# Editing a nanobody against the endoribonuclease YbeY

The starting design was a 112-residue nanobody set against YbeY from Desulfobacterales.

Target: MDQIQTTARELLNALDKAEAELSLVVTDDEHIAEINRQYLKRSGPTNVIAFPMGDPEFPEVQPELLGDVIISLQTAEKEAVDAGYPVAERFTELLIHGILHLLGYDHETNDADARQMAEKSRVLTDHLKKTNLPENPGQMIAPV

Starting nanobody: EVQLVESGGGLVQAGGSLRLSCVASGISVSYAPLAWYRQPPGNERDWVATIAFVSRKEADSVKGRFTVSRDNAKNTLYLQMNSLEPEDTATYYCWDRFNKIWGQGTLVTVSS

Backbone model:
């Protein structure tokens, strides 16, 4: 939890959201699939789901609590193994993805929005590497 | 088909309390980000409170007086309103932002 909280705070700071908060829920494939089925009805990612507190239909409603990011650790592990790189890096990619969705970025509407989100993801990933969190890289995945 | 049905509005004296209900069908309130908005007479709809998966927040204008909550077994979203003031007079609506569905609203009138 401490490493994940530090990473999330650093990401928010890099996004100029130092006063913002979010909730992170780490779960399994069975639980996130139920959420995906009931909430998204075949839209949005199944490895991470974002529940924003803000509403683009009412852009003046922007609470400092951004919302929830829900990540399946089980899917993150499967995807990391399939891609041949560390689970912690995949989890961080999913966390960035969820945070950007809480902030209103989108990759499903058009190519320009998708490129913007991908570029922001790259910048945030590079930022985390530059800040260098050396003590326990393998502990970036928080247990319960 | 997603439907939201509000109830519990009525006439109440200033300082009183009401609990509004929004019964959902076609979605699970456990997994849907839902919100309360209110529309005072002759004005635009104002945000009152939002509940997401685990996060919840009430607007500063009602902080400490109103509480959003849900009962997953009854598939119902609640708004507990305490210390009501005449300025709280409005039609209160339940909003599902993902499906873009409003309920029909329930009128709350707070008399001085």
């Amino acid at each position: 939890m401490d490493q994940i909280q530090t990473t999330a705070r650093e990401l928010l700071n890099a996004l100029d959201k130092a006063e913002a908060e979010l909730s992170l829920v780490v779960t399994d494939d069975e639980h996130i699939a139920e959420i995906n089925r009931q909430y998204l009805k075949r839209s949005g990612p199944t490895n991470v789901i974002a529940f924003p507190m803000g509403d683009p239909e009412f852009p003046e409603v922007q609470p400092e609590l951004l919302g929830d990011v829900i990540i399946s650790l089980q899917t993150a592990e499967k995807e990391a193994v399939d891609a041949g790189y560390p689970v912690a890096e995949r989890f961080t990619e999913l966390l960035i993805h969820g945070i950007l969705h809480l902030l209103g970025y989108d990759h499903e509407t058009n190519d320009a929005d998708a490129r913007q989100m991908a570029e922001k993801s790259r910048v945030l990933t590079d930022h985390l590497k530059k800040t260098n969190l050396p003590e326990n890289p393998g502990q970036m995945i928080a247990p319960v | 088909e997603v439907q939201l049905v509000e109830s519990g509005g009525g006439l109440v004296q200033a300082g009183g309390s009401l609990r509004l209900s929004c019964v959902a069908s076609g979605i699970s309130v456990s997994y849907a980000p839902l919100a309360w908005y209110r529309q005072p007479p002759g004005n635009e709809r104002d945000w009152v409170a939002t509940i997401a998966f685990v996060s919840r927040k009430e607007a500063d204008s009602v902080k400490g007086r109103f509480t959003v909550s849900r009962d997953n077994a009854k598939n119902t979203l609640y708004l507990q309103m305490n210390s009501l003031e005449p300025e709280d007079t409005a039609t209160y609506y339940c909003w599902d932002r993902f499906n873009k569905i409003w309920g029909q609203g329930t009128l709350v009138t707070v008399s001085s």

Every structure and outcome here is a computed prediction, and nothing was measured in an assay. Numbering runs sequentially along each chain, without an antibody scheme.

The binder's CDR1 lay against a helix carrying target E34, I35, Q38 and Y39. CDR2 met the target's strands, hydrogen bonding to S23 and D68. CDR3 and several framework aromatics held the target loop running from M53 to L65.

## R to F at position 97

Binder R97 lay against target P52 and D55 and hydrogen bonded to the backbone of P52 and G54. With F there, the modelled interface deteriorated sharply. No reliable pose emerged, probably because a phenyl ring cannot supply those bonds.

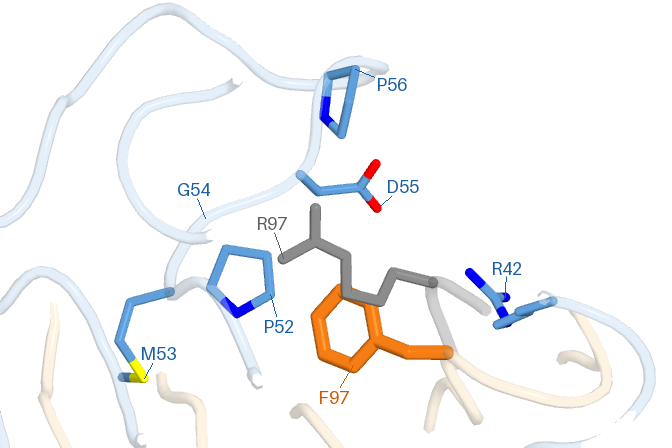
R to F at position 97 near target P52, G54 and D55, with the old side chain gray, the new one orange and the target blue. Only one of the repeated predictions is pictured each time, with dashes for its possible hydrogen bonds; the text goes by what most predictions agree on, which may be fewer bonds.

## S to K at position 55, R to N at position 97

Binder S55 hydrogen bonded to target S23 and D68, while R97 held the loop backbone. Replacing both was predicted to be severely damaging, leaving no trustworthy pose. K may be too long for the serine's site, or N too short to reach the loop.

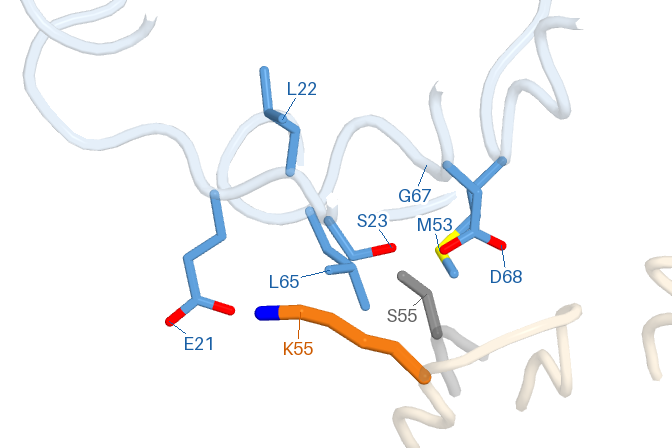
S to K at position 55, with target S23, M53, L65 and D68.

## V to I at position 54

Binder V54 touched target V25 and bonded through its backbone to D68. The edit was predicted to be tolerated, without gain, and was not kept. I54 leaned on target S23 instead and retained the backbone bond, which needs no particular side chain.

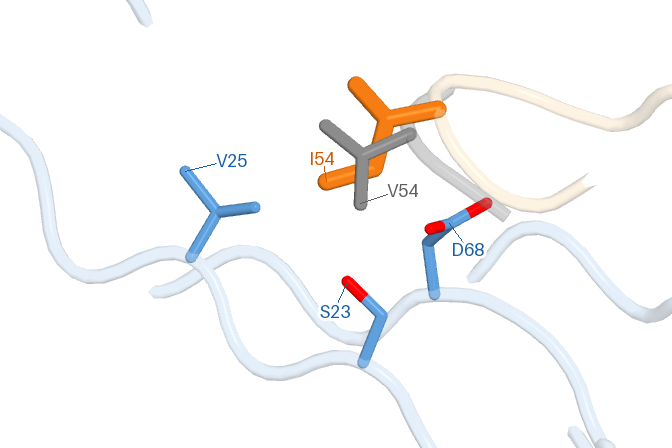
V to I at position 54, with target S23, V25 and D68.

## Y to R at position 31

Binder Y31 rested on target E34, I35 and Q38. This variant came out behind in the prediction. R31 only brushed target Y39, suggesting that a flexible, charged chain covers the helix less well than a flat ring.

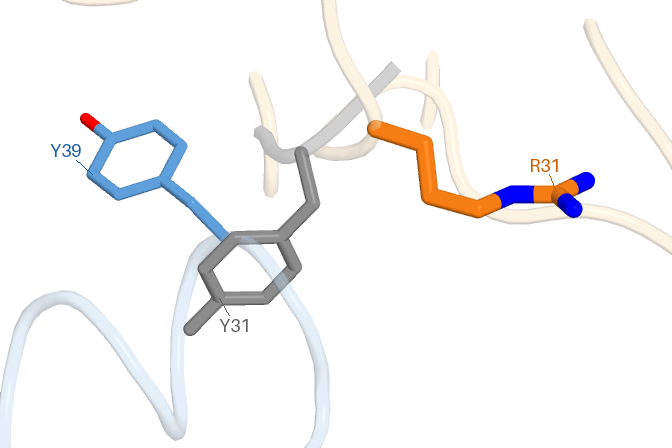
Y to R at position 31, with target Y39.

## Y to L at position 31, K to W at position 100

These edits replaced the binder's ring on the helix and the lysine paired with target E57. The combination was computed to be highly unfavorable. It gave no dependable pose, and either loss could have been responsible.

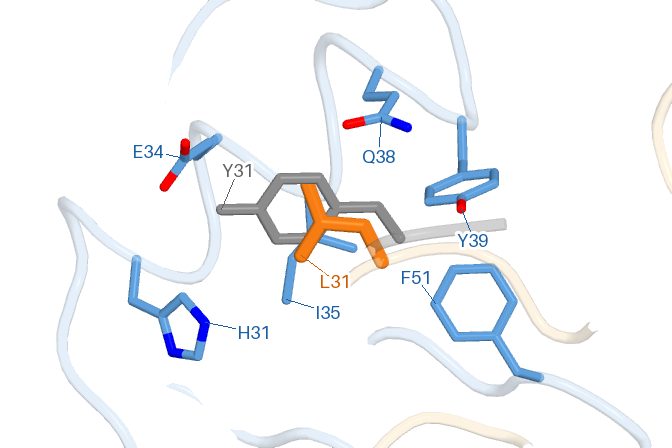
Y to L at position 31, with target E34, I35, Q38 and Y39.

## G to I at position 26, S to L at position 55

Binder G26 grazed target K41, and S55 bonded to target S23 and D68. The modelled interface deteriorated greatly. I26 found no stable partner, while L55 touched target L22 and S23 without the serine's bonds. CDR1 contacts also shifted, so the cause is uncertain.

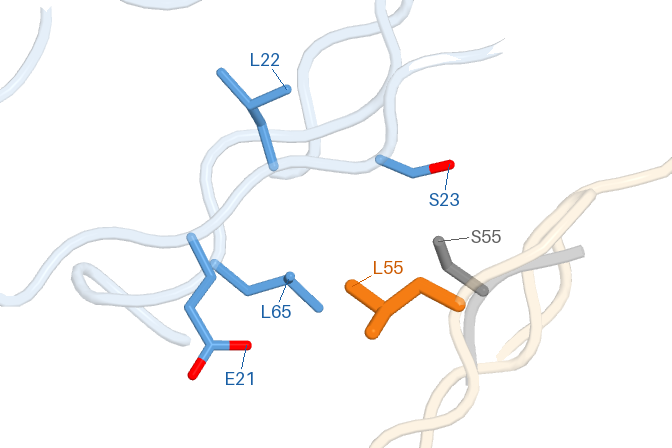
S to L at position 55, with target L22, S23 and L65.

## I to M at position 27, R to H at position 97

Binder I27 had no consistent contact, whereas R97 bonded to the target loop. The variant fell far behind in the prediction, with no credible pose. The likelier culprit is H97, shorter than arginine and usually uncharged.

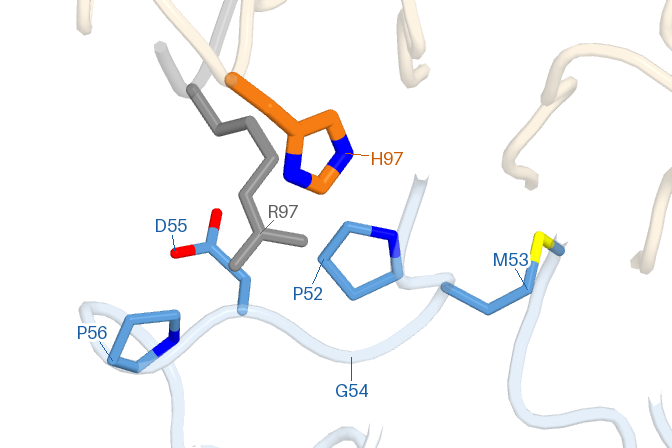
R to H at position 97, overlaid on the earlier pose, with target P52, G54 and D55.

## P to A at position 33, F to Y at position 53

Binder P33 touched target Y39 and F51, and F53 nestled among target V25, I35, F51, D68 and I70. The modelled interface improved, and this became the working design. A33 made only glancing contacts, while Y53 kept much of the hydrophobic packing and added a hydrogen bond to target H31. Either edit may have helped.

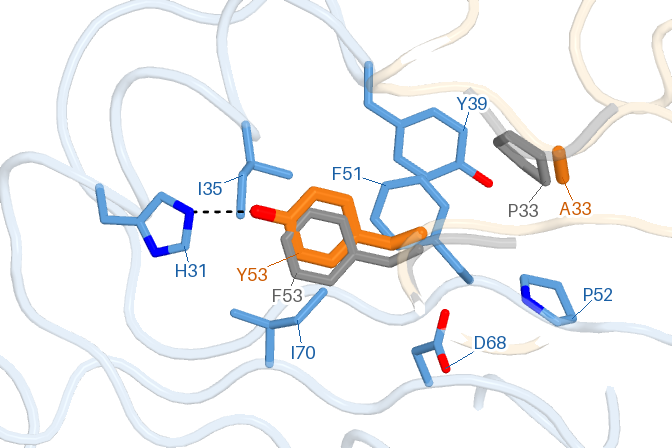
P to A at position 33 and F to Y at position 53, with target H31, I35, Y39 and F51.

## A to R at position 33, A to F at position 52

Binder A33 skimmed target Y39 and P52, and A52 touched target F51. Enlarging both was computed to be unfavorable. The nanobody adopted a different pose, with R33 forming a salt bridge to target D68 and F52 against target V25 and I70. The original arrangement may have lacked room for them.

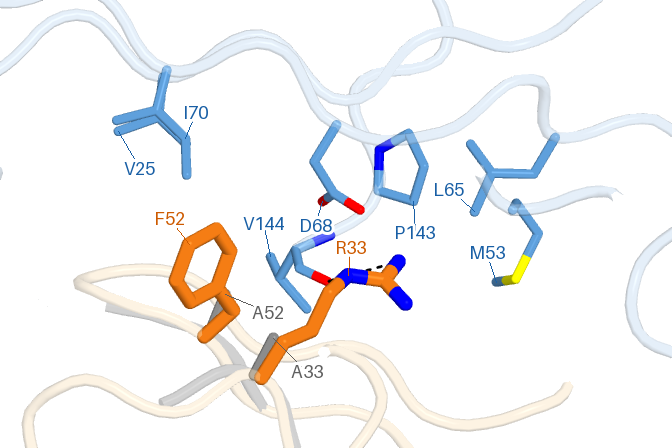
A to R at position 33 and A to F at position 52, with target V25, D68 and I70.

## Y to G at position 31, S to L at position 55

Binder Y31 covered target I35 and Q38, and S55 bonded to target S23 and D68. Together the edits were predicted to be very damaging. G31 made a backbone bond to target Y39, and L55 fitted among the serine's neighbors, but apparently neither made up for the missing ring and hydroxyl.

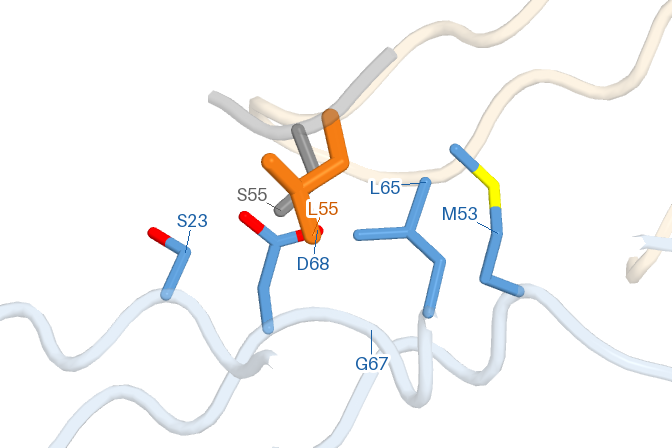
S to L at position 55, with target S23, M53, L65 and D68.

## N to D at position 99

Binder N99 had no lasting contact with the target. The edit was predicted to be advantageous and joined the working design. D99 had none either, so the contacts do not explain the gain.

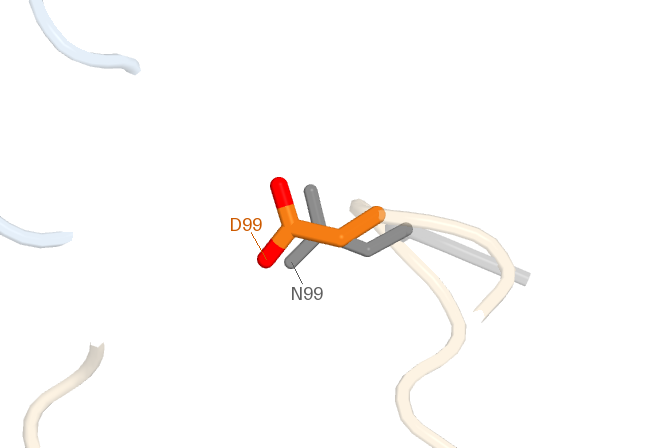
N to D at position 99, with no target residue close enough to draw.

## S to N at position 28, Y to F at position 53

Binder S28 brushed target Q38, and Y53 hydrogen bonded to target H31. The variant came out level in the prediction and was set aside. N28 remained peripheral, and F53 kept the ring's contacts without that bond, suggesting that the ring matters more than its hydroxyl.

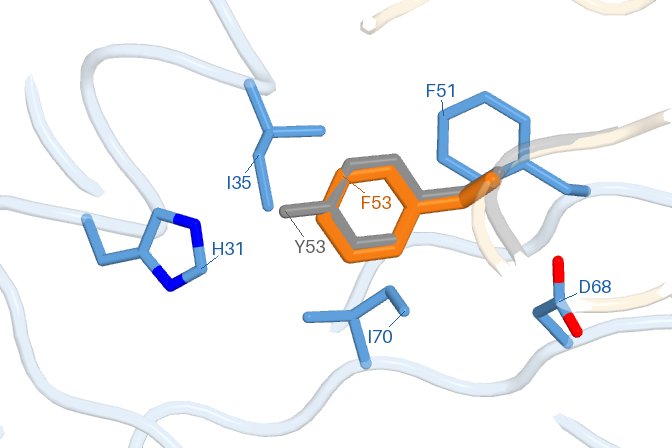
Y to F at position 53, with target H31, I35, F51 and I70.

## Y to G at position 31, R to E at position 56

Binder Y31 lay along the helix, while R56 lightly touched target M53 and L65. The pair was computed to be strongly unfavorable. G31 merely grazed target Y39, and E56 stayed marginal. Losing the ring is a plausible cause, though the charge reversal may have contributed.

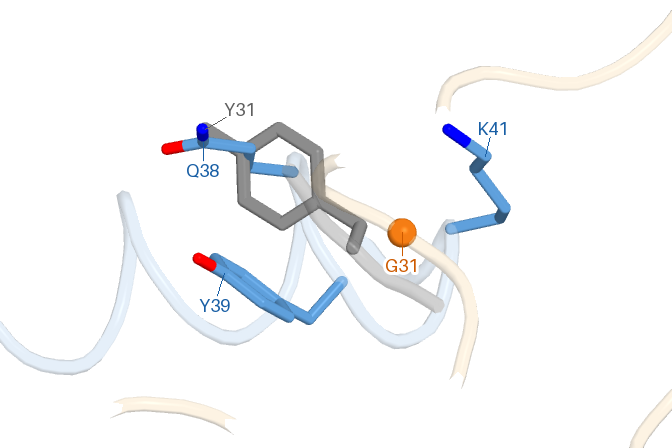
Y to G at position 31, with target Q38, Y39 and K41.

## K to R at position 100

Binder K100 formed a salt bridge with target E57. The modelled interface was essentially unchanged, and K stayed. R100 made the same bridge, so either positive side chain seems to serve.

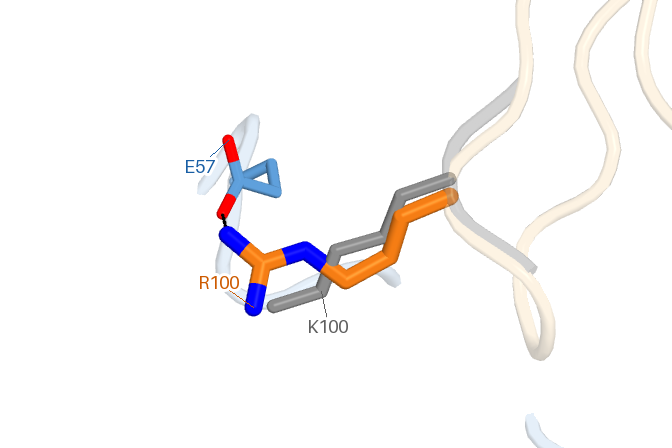
K to R at position 100, with target E57.

## V to T at position 54, S to L at position 55

Binder V54 touched target V25 and D68, beside S55 and its bonds to target S23 and D68. The prediction put this variant far behind. T54 took over bonds to both residues, and L55 made only packing contacts. Moving the hydroxyl one position along apparently could not replace the serine's fit.

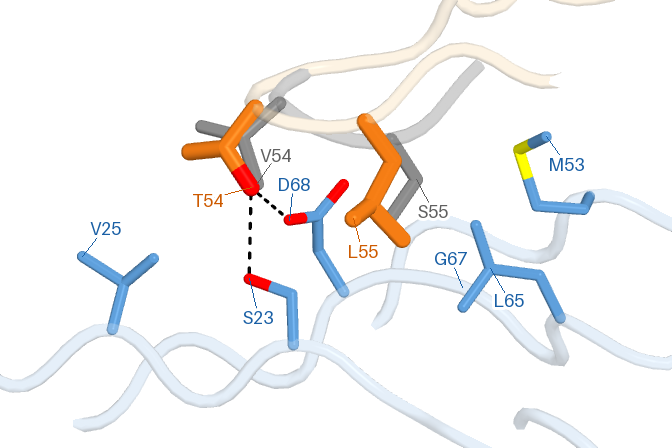
V to T at position 54 and S to L at position 55, with target S23, V25 and D68.

## A to L at position 52, R to K at position 97

Binder A52 touched only target F51, while R97 met target P52 and D55 and bonded to the G54 backbone. The variant came out ahead in the prediction and became the working design. L52 reached target F51, P52, M53, G67 and D68. K97 bonded to the backbone of target M53 and G54 and formed a salt bridge with D55. Fuller packing and a better-placed charge could each have contributed.

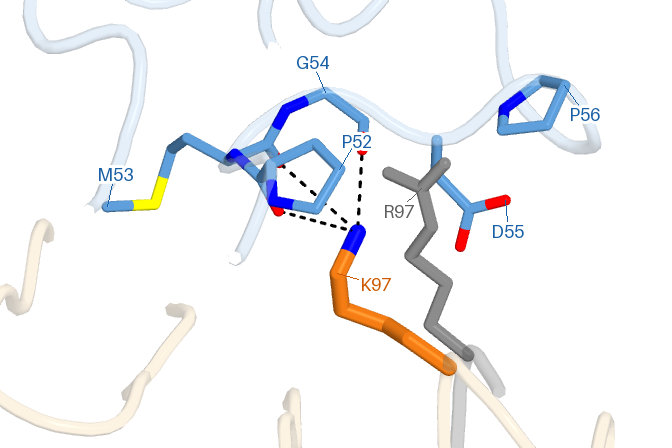
R to K at position 97, with target M53, G54 and D55.

## L to F at position 52, D to Q at position 99

Binder L52 filled the space between target F51, M53 and D68, and D99 grazed target K41. The modelled interface deteriorated steeply, and no convincing pose remained. A rigid ring may not fit at 52, though losing the aspartate could also have hurt.

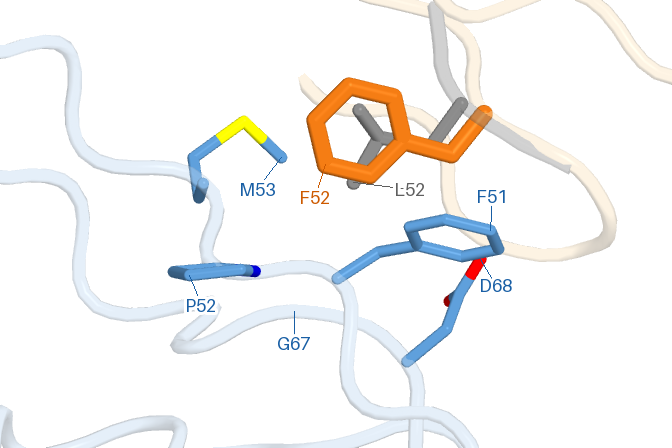
L to F at position 52, with target F51, M53, G67 and D68.

## What the target wants from a binder

The best design carried P to A at position 33, A to L at position 52, F to Y at position 53, R to K at position 97 and N to D at position 99. It came out far ahead of the start in the prediction, with a confidently modelled interface.

Final nanobody: EVQLVESGGGLVQAGGSLRLSCVASGISVSYAALAWYRQPPGNERDWVATILYVSRKEADSVKGRFTVSRDNAKNTLYLQMNSLEPEDTATYYCWDKFDKIWGQGTLVTVSS

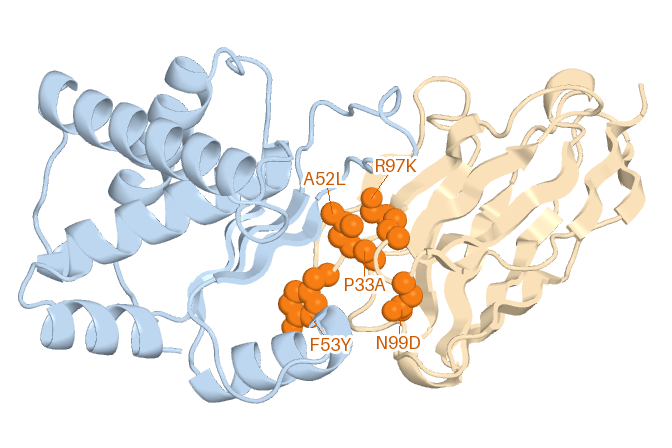
The final complex, with the target pale blue, the binder pale orange and the edited side chains as orange spheres.

The predictions favor Y at binder position 31 against the helix, and Y or F at 53 against target I35, F51 and I70. Between them, they favor a small residue at 33 and L at 52, although neither was tested alone. Along the strands, they favor V or I at 54 and S at 55, whose backbone and hydroxyl both engage target D68.

At the acidic loop, they favor long, positive side chains: K or R at binder 97 for the backbone and target D55, and at 100 for target E57. D is preferred to N at binder 99, for unclear reasons. Binder Y37, W47, W95, F98 and W102 supplied aromatic contacts and were never varied.

The predictions argue most directly against F at 97 and R at 31. Every variant that replaced S55 or put F at 52 also fell behind, though always alongside another edit.